Client: The target is a PAS domain-containing protein from Ferruginibacter: MELTSNKNCKAPLLSWDIFCITYNSLMKDAEKHQQSALAIKQIALLNKWSKQQTKEAVENIQQYVIVVTDHLQRISYTGKGFQEMTGYSFEEAKGRNPKFLQGIATNKENTQAVRQQLYQKESTEIILENYRKNGEQYLCKIIIKPIININNKLVNFIAYEKEIAA

The starting nanobody, numbered sequentially, is: QVQLQESGGGLVQPGGSLRLSCAASGRIPSDSSMSWFRQAPGKEREFVATARSDGGSTFYADSVQGRFTVSRDNAKNTVYLQMNSLKPEDTAVYYCAIGERLGRIIILKYWGQGTQVTVSS

This is the structural model for those sequences.
């Protein structure tokens, strides 16, 4: 169908043109999902995640913005939707600690309690009062999990993030 | 230990109003948020609204913005949810939750048993 070769057509859109635009958008979304899944599988391979840890992360790509840190809590990966939600690119975030962990680190009592809760639970759900790059406040639901790999070594933290209010 | 008791649910016609209350007993964290969540059958529990203990920011889910108002009486350890212009999609069990605030982080510690809100003609 030749309609896909003329996506910038100036004439009024026909139903065929709308269908072709929608189809191309769906194909690009499928490619982005596959690229995100591949990136997560590469991180999992390099850090020797279990198969179940890898499966869980891949299954959550659609519903959550995924952030992965190293064992020192420095951001090493930001997933689909991160820039739209936060206003920051991956390059701006790479190597930084997540801001909510920085606030915890400046209060010793809060740091100890929150760290203990995060490390002792398989899954920790929190609500973060966060700020986009442009300063807008929003609430973010975050599920944080430590990744202890198949060699029983803490290698990563993974966060599943979703904006719930602004 | 904290116990939460929701009340005020019921059956209401579309366009109607309800006011939910949630009373907390026991020792409440001094820096806390009291929040409302809801769960419709077959769906995940979702955030509705929250009120901070210090009288600061309130937040609302997009689906209820402008129709629902959360408020809090710290002397009574009670949070309220005024629900106006109710729609059938607001039908759910409404849960009250108390979260301890640690900097920007809110950890949801205590949950109520829920109160049913049904919006139908």
């Amino acid at each position: 169908m030749e309609l896909t070769s003329n996506k910038n057509c100036k004439a009024p859109l026909l139903s065929w043109d709308i269908f072709c635009i929608t189809y191309n958008s769906l194909m690009k979304d499928a490619e982005k999902h596959q690229q995100s899944a591949l990136a997560i599988k590469q991180i999992a391979l390099l850090n020797k995640w279990s198969k179940q840890q890898t499966k869980e992360a891949v299954e959550n790509i659609q519903q959550y913005v995924i952030v992965v840190t190293d064992h020192l809590q420095r951001i090493s990966y930001t997933g689909k939707g991160f820039q739209e939600m936060t206003g920051y690119s991956f390059e701006e975030a790479k190597g930084r600690n997540p801001k909510f962990l920085q606030g915890i680190a400046t209060n010793k009592e809060n740091t100890q309690a929150v760290r203990q809760q995060l490390y002792q639970k398989e899954s920790t759900e929190i609500i973060l009062e966060n700020y986009r790059k442009n300063g807008e406040q929003y609430l973010c639901k975050i599920i944080i999990k430590p990744i202890i790999n198949i060699n029983n070594k803490l290698v990563n933290f993974i966060a599943y993030e979703k904006e719930i209010a602004a | 230990q904290v116990q939460l008791q929701e009340s005020g649910g019921g059956l209401v016609q579309p366009g109607g109003s309800l006011r939910l209350s949630c009373a907390a007993s026991g020792r409440i964290p001094s820096d806390s948020s009291m929040s409302w969540f809801r769960q419709a059958p077959g769906k995940e529990r979702e955030f509705v609204a929250t009120a901070r203990s210090d009288g600061g920011s309130t937040f609302y889910a997009d689906s209820v913005q402008g129709r629902f108002t959360v408020s809090r009486d710290n002397a009574k350890n009670t949070v309220y949810l005024q629900m106006n212009s109710l729609k059938p999609e607001d039908t759910a069990v409404y849960y009250c939750a108390i979260g301890e605030r640690l900097g920007r982080i809110i950890i949801l510690k205590y949950w109520g048993q829920g109160t049913q809100v049904t919006v139908s003609s």

Consultant: All structures and binding effects here are computed estimates, untested by experiment.

Client: Is the nanobody mutant F59N+I105Y+I106V a predicted gain, a loss or neutral for binding?

Consultant: A large predicted loss, with no reliable binding pose. In the starting design, our reference, CDR2's F59 rests on target Q137, L139 and A165. In CDR3, I105 meets a hydrophobic target patch, while I106 pairs backbones with target I127. The substitutions' individual effects can't be separated.

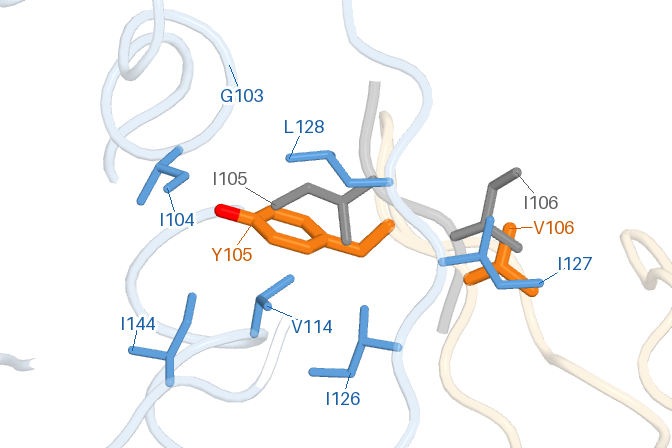
I105Y and I106V near target I104, I126 and I127, with old side chains gray, new ones orange and target residues blue. Here and below, any dashes link polar atoms that lie close in one sampled model; the text follows the consensus of the predictions, so the two can differ.

Client: Is I105L+I106V+L108K predicted to bind more weakly than the reference, or more strongly?

Consultant: Far more weakly, most likely; no convincing complex emerges in the model. Binder I106 and CDR3 neighbor L108 both cover target I127, so shortening one and charging the other may spoil that nonpolar contact.

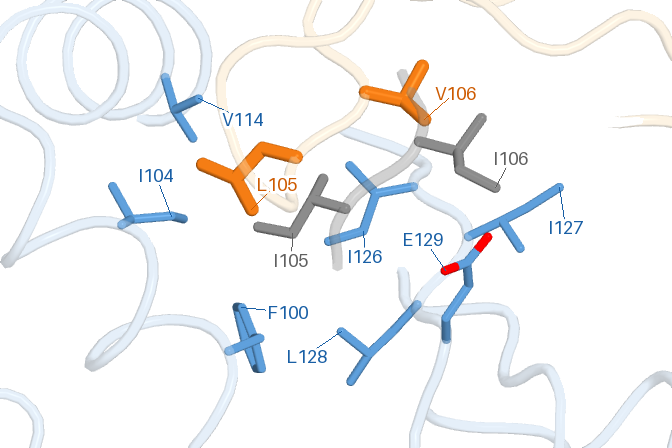
I105L and I106V, overlaid on the reference pose, near target I126, I127 and E129.

Client: Is F59S+G103V+I105L deleterious?

Consultant: Yes, severely, in the prediction, and the pose is uncertain. Serine removes the binder's ring at 59. Its G103 has no steady contact, but valine could restrict the shape of CDR3.

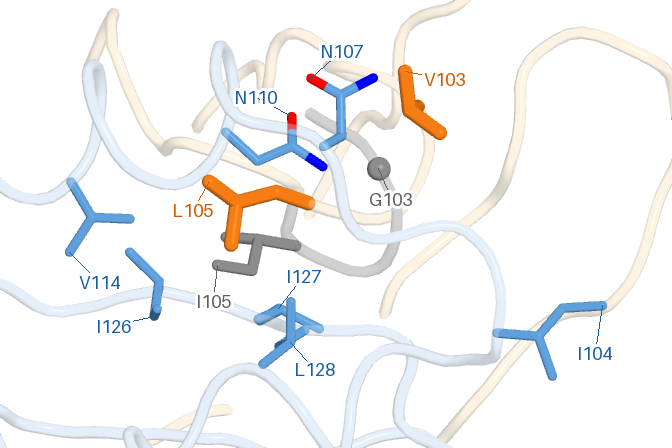
I105L and G103V near target I104, N110 and I126.

Client: How would you label I105L alone?

Consultant: A predicted gain, and the new reference. Leucine keeps target F100, I104 and I126 and adds L128 and I144, perhaps because it branches farther from the backbone. Binder L108 also gains a backbone hydrogen bond to target E125. So I105L alone doesn't account for the previous two losses.

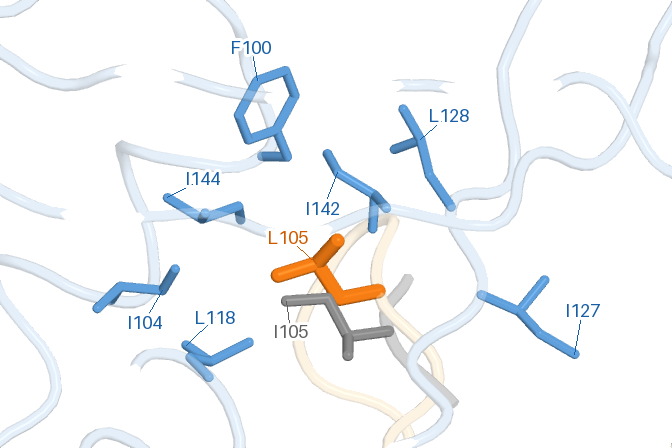
I105L among target F100, I104, L128 and I144.

Client: Is predicted binding weaker or stronger with T50D+R52H+I107L?

Consultant: Much weaker, most likely. CDR2's T50 and R52 lose their glancing contacts with target L139 and E129. In CDR3, L107 adds target A113 and I126 to isoleucine's V114 and Q117, but binder F47 and F59 lose some packing. Adding an acid and removing arginine may be unfavorable near the acidic target E129.

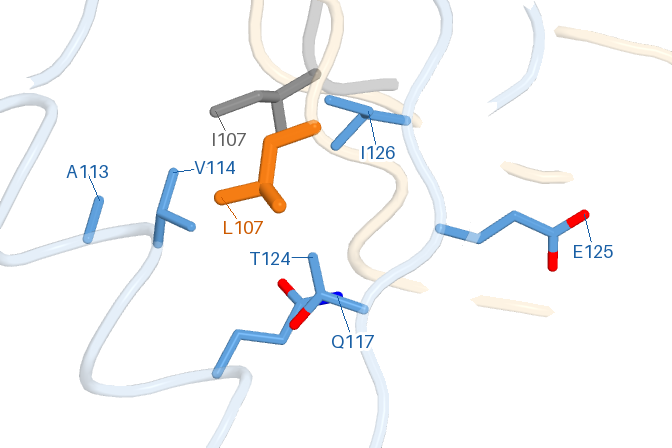
I107L near target A113, V114, Q117 and I126.

Client: Is R101N+I106K+L108K expected to harm binding?

Consultant: Yes, heavily, by prediction. The nanobody adopts another pose, with N101 at target L14, S15 and W16. Gone are the salt bridge from CDR3's R101 to target E129 and the backbone pairing of binder 106 and 108 with target I127 and E125. Lysines probably suit that strand's nonpolar I127 poorly.

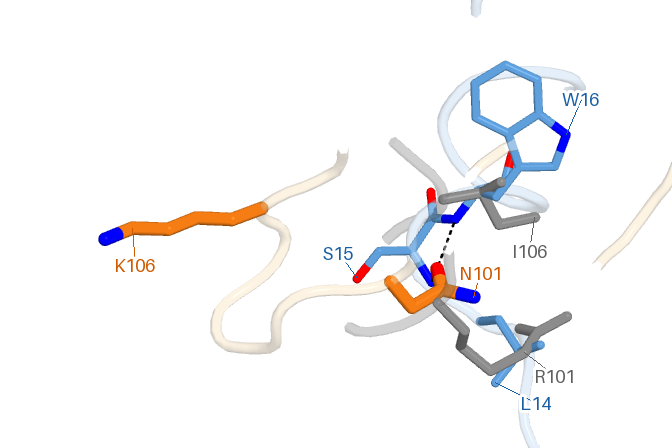
I106K and R101N near target L14, S15 and W16, with the old binder overlaid on the new pose.

Client: Gain, loss or neutral for R52H+I107Q?

Consultant: A large computed loss, without a credible pose. Binder I107 lies against V114 and Q117 on a target helix, where a polar amide may fit badly, though R52H could equally be responsible.

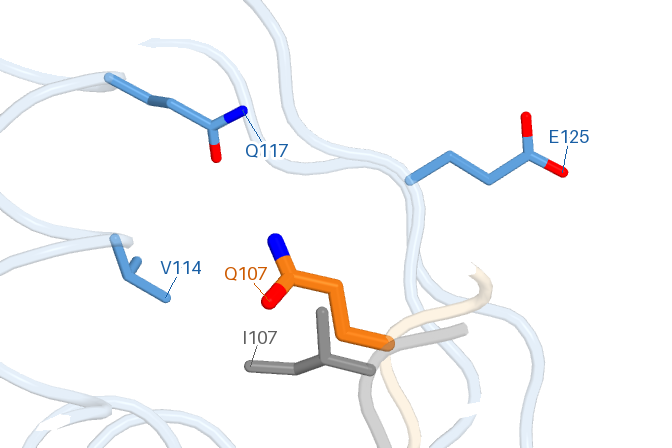
I107Q near target V114, Q117 and E125.

Client: Would F59A weaken or strengthen modeled binding?

Consultant: Weaken it greatly, most likely. Phenylalanine spans target Q137, L139, A165 and A166, whereas alanine reaches only L139. Binder L102 also loses target V114. A methyl group may simply be too small here.

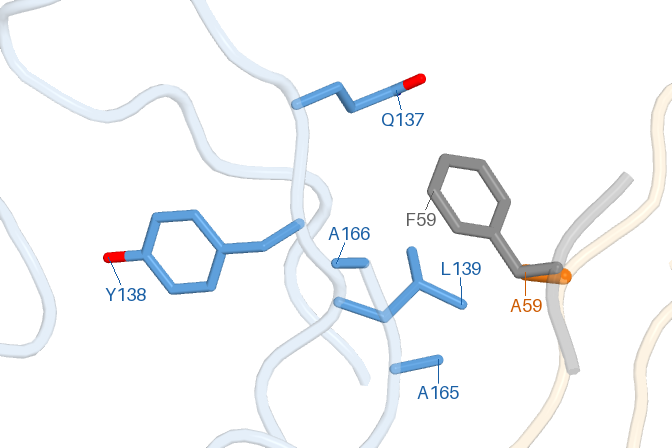
F59A beside target Q137, L139, A165 and A166.

Client: Is R52H+S57I detrimental?

Consultant: Yes, strongly, in the model, which finds no dependable pose. R52 and S57 of CDR2 only graze target E129 and Q137, so their contacts explain little. Every mutant with R52H so far fares badly, hinting that arginine's charge matters, but none isolates it.

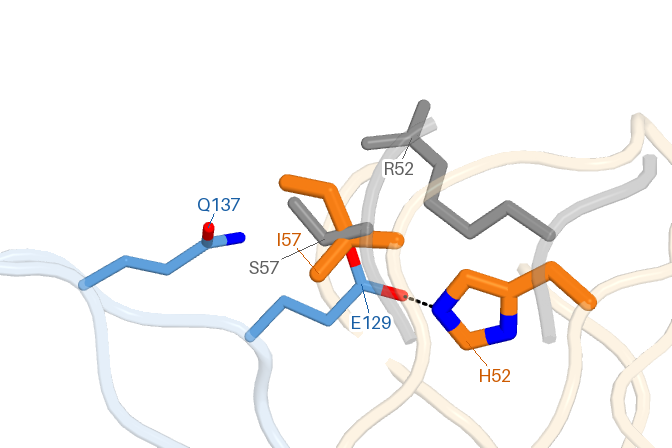
R52H and S57I near target E129 and Q137.

Client: What label does S35P+S57R+L102F get?

Consultant: A predicted gain, and all three carry into the reference. In CDR1, proline meets target I127, where serine had no steady contact. The longer R57 hydrogen-bonds to the backbone of target A166. In CDR3, F102 covers target N110, A113 and V114, where leucine touched I104 and V114. Any of these could contribute.

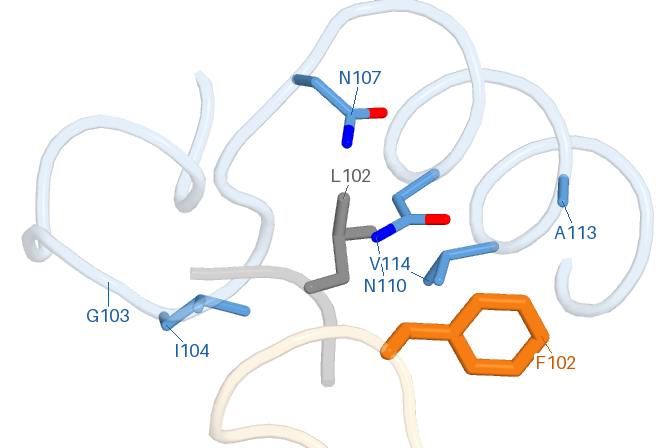
L102F near target I104, N110, A113 and V114.

Client: Would you expect P35S+I107L+L108P to be weaker or stronger?

Consultant: Far weaker, most likely, with no trustworthy pose. Reverting binder 35 removes the proline that touches target I127. Proline at 108 lacks a backbone NH, which could break the pairing with target E125.

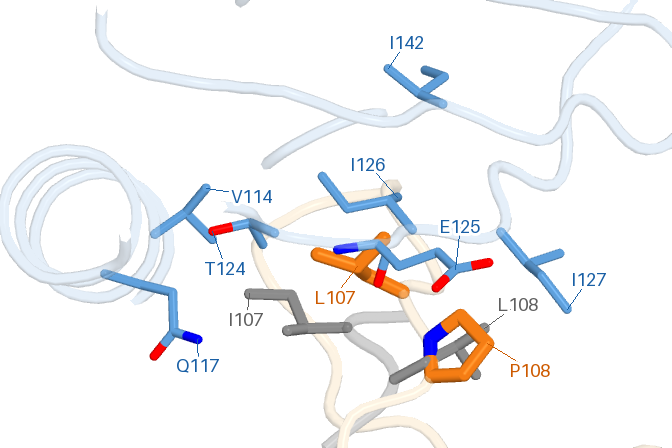
I107L and L108P, overlaid on the reference pose, near target V114, Q117, E125 and I127.

Client: Is F59M+L108Y deleterious?

Consultant: Yes, it is predicted to be. Both new side chains keep their predecessors' partners, so the direct contacts don't explain it. Elsewhere, binder P35, E44 and F102 lose target I127, Y64 and A113 respectively, while framework F37 and W111 gain contacts, suggesting a shift in seating.

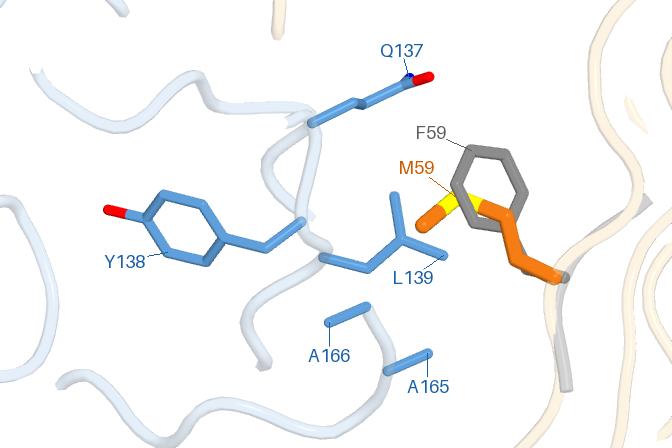
F59M beside target Q137, Y138, L139 and A165.

Client: How do you classify R57S+G103S+I107R?

Consultant: As a large predicted loss, with the pose unresolved. The binder gives up the arginine that reaches target A166 and a flexible CDR3 glycine, and puts a charge where I107 meets target V114. Each is a plausible cost.

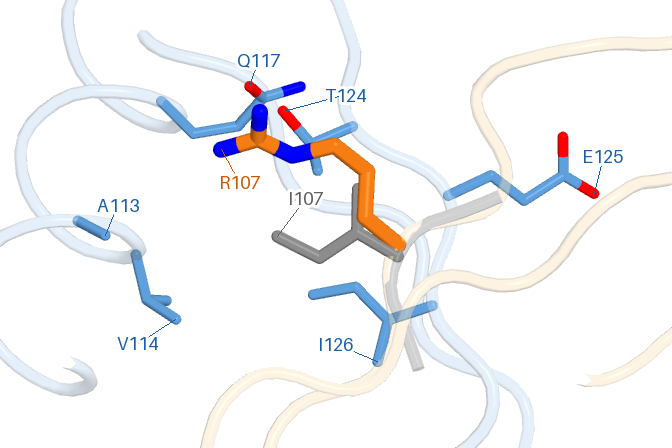
I107R, overlaid on the reference pose, near target A113, V114 and Q117.

Client: Is F59R+L105I predicted to bind more weakly or more strongly?

Consultant: More strongly, by prediction, and it becomes the reference. The restored I105 touches target V114 and I126, just as leucine does by this stage. R59 keeps only target L139 from phenylalanine's broad patch, so the contacts don't explain the gain. Arginine's long stem may cover L139 better than alanine can, but neither substitution can be credited separately.

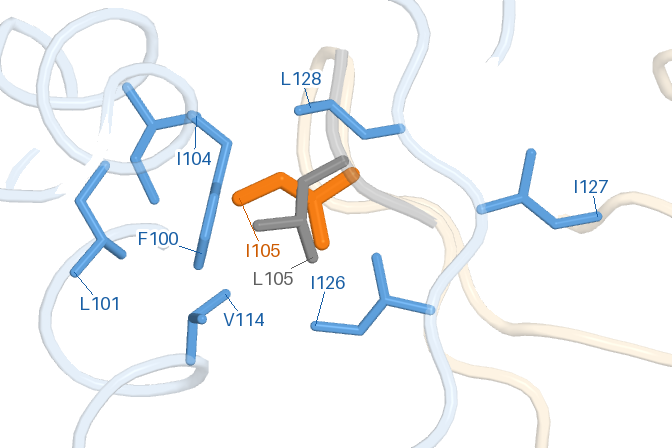
L105I near target I104, V114 and I126.

Client: Does I105T hurt computed binding?

Consultant: No, it is predicted to be neutral, so the reference keeps isoleucine. Threonine holds target I126, loses V114 and hydrogen-bonds to the backbone of target F100. That bond may offset the lost packing.

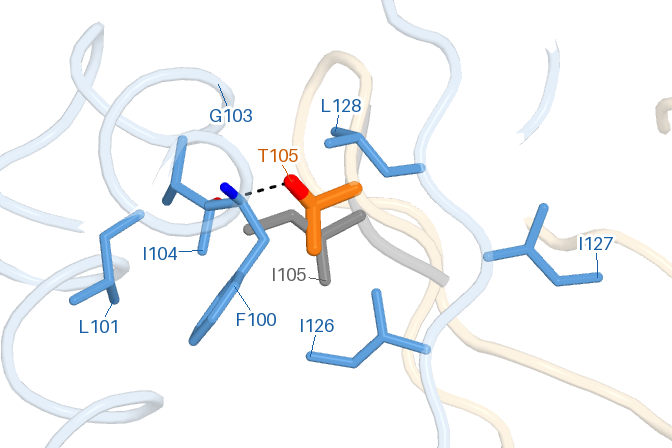
I105T near target F100, I104 and I126.

Client: Gain, loss or neutral for S53A+G99S+F102L?

Consultant: A large modeled loss, with no well-defined complex. Binder F102 gives up its ring against target N110, A113 and V114, but earlier references manage with leucine. S53 in CDR2 and G99 in CDR3 make no steady contact, so an effect on loop shape is possible.

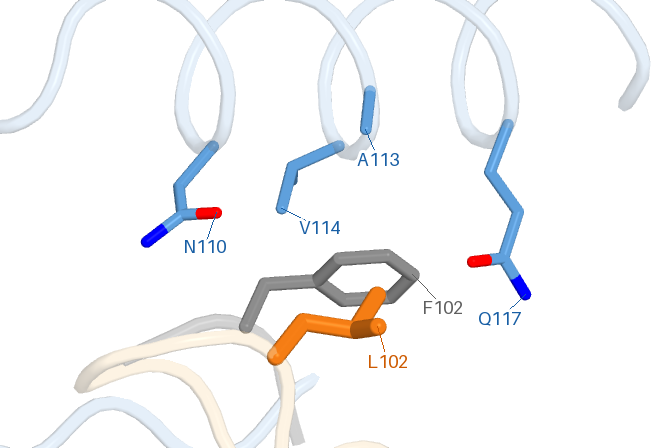
F102L near target N110, A113 and V114.

Client: Is R104S+I107L+L108I expected to be weaker or stronger?

Consultant: Much weaker, most likely. In CDR3, S104 keeps the backbone pairing with target E129 and gains a bond to target T106, but loses arginine's other bond to the E129 backbone and its packing on target Y131. L107 loses target V114, while I108 keeps leucine's partners. The backbone pairing survives, so side-chain fit probably matters too.

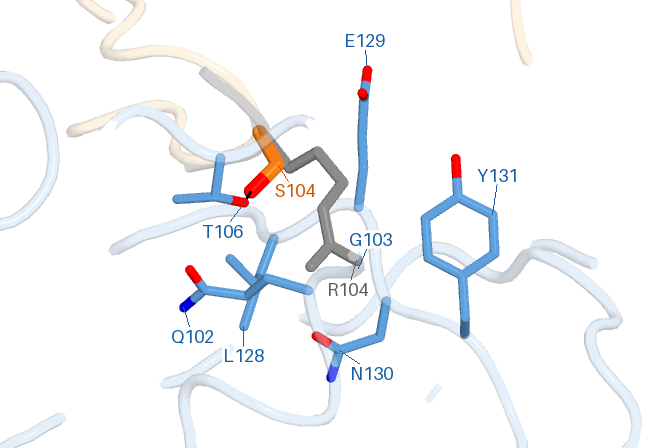
R104S near target T106, E129 and Y131.

Client: Which design is best overall?

Consultant: The one carrying S35P+S57R+F59R+L102F, predicted to bind far better than the start, with a confidently modeled interface: QVQLQESGGGLVQPGGSLRLSCAASGRIPSDSSMPWFRQAPGKEREFVATARSDGGRTRYADSVQGRFTVSRDNAKNTVYLQMNSLKPEDTAVYYCAIGERFGRIIILKYWGQGTQVTVSS

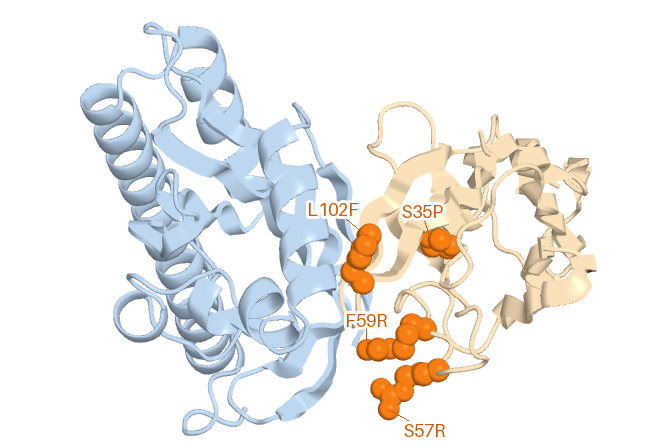
The final complex, with the target pale blue, the binder pale orange and side chains that differ from the start as orange spheres.

Client: What does this target want from a binder?

Consultant: The predictions favor a CDR3 that pairs along a target strand, with binder R104, I106 and L108 bonding to the backbones of target E129, I127 and E125. They favor nonpolar side chains on both faces: binder P35, F37, I106 and L108 over target I127, and binder F102, I105 and I107 against the helix bearing target V114. Binder 105 has some latitude, accepting leucine or threonine.

Around target E129 they favor arginines, with binder R52 and R101 forming salt bridges and R104 also lying on target Y131. Long side chains appear to suit binder 57 and 59, where the final arginines hydrogen-bond to target Q137 and rest on L139. Framework E44 and F47 add contacts with target Y64 and I164.

The predictions disfavor alanine at binder 59. Less certainly, since these come only in combinations, they argue against charges at binder 106 to 108, proline at 108, replacing the arginines around target E129, and replacing the CDR3 glycines.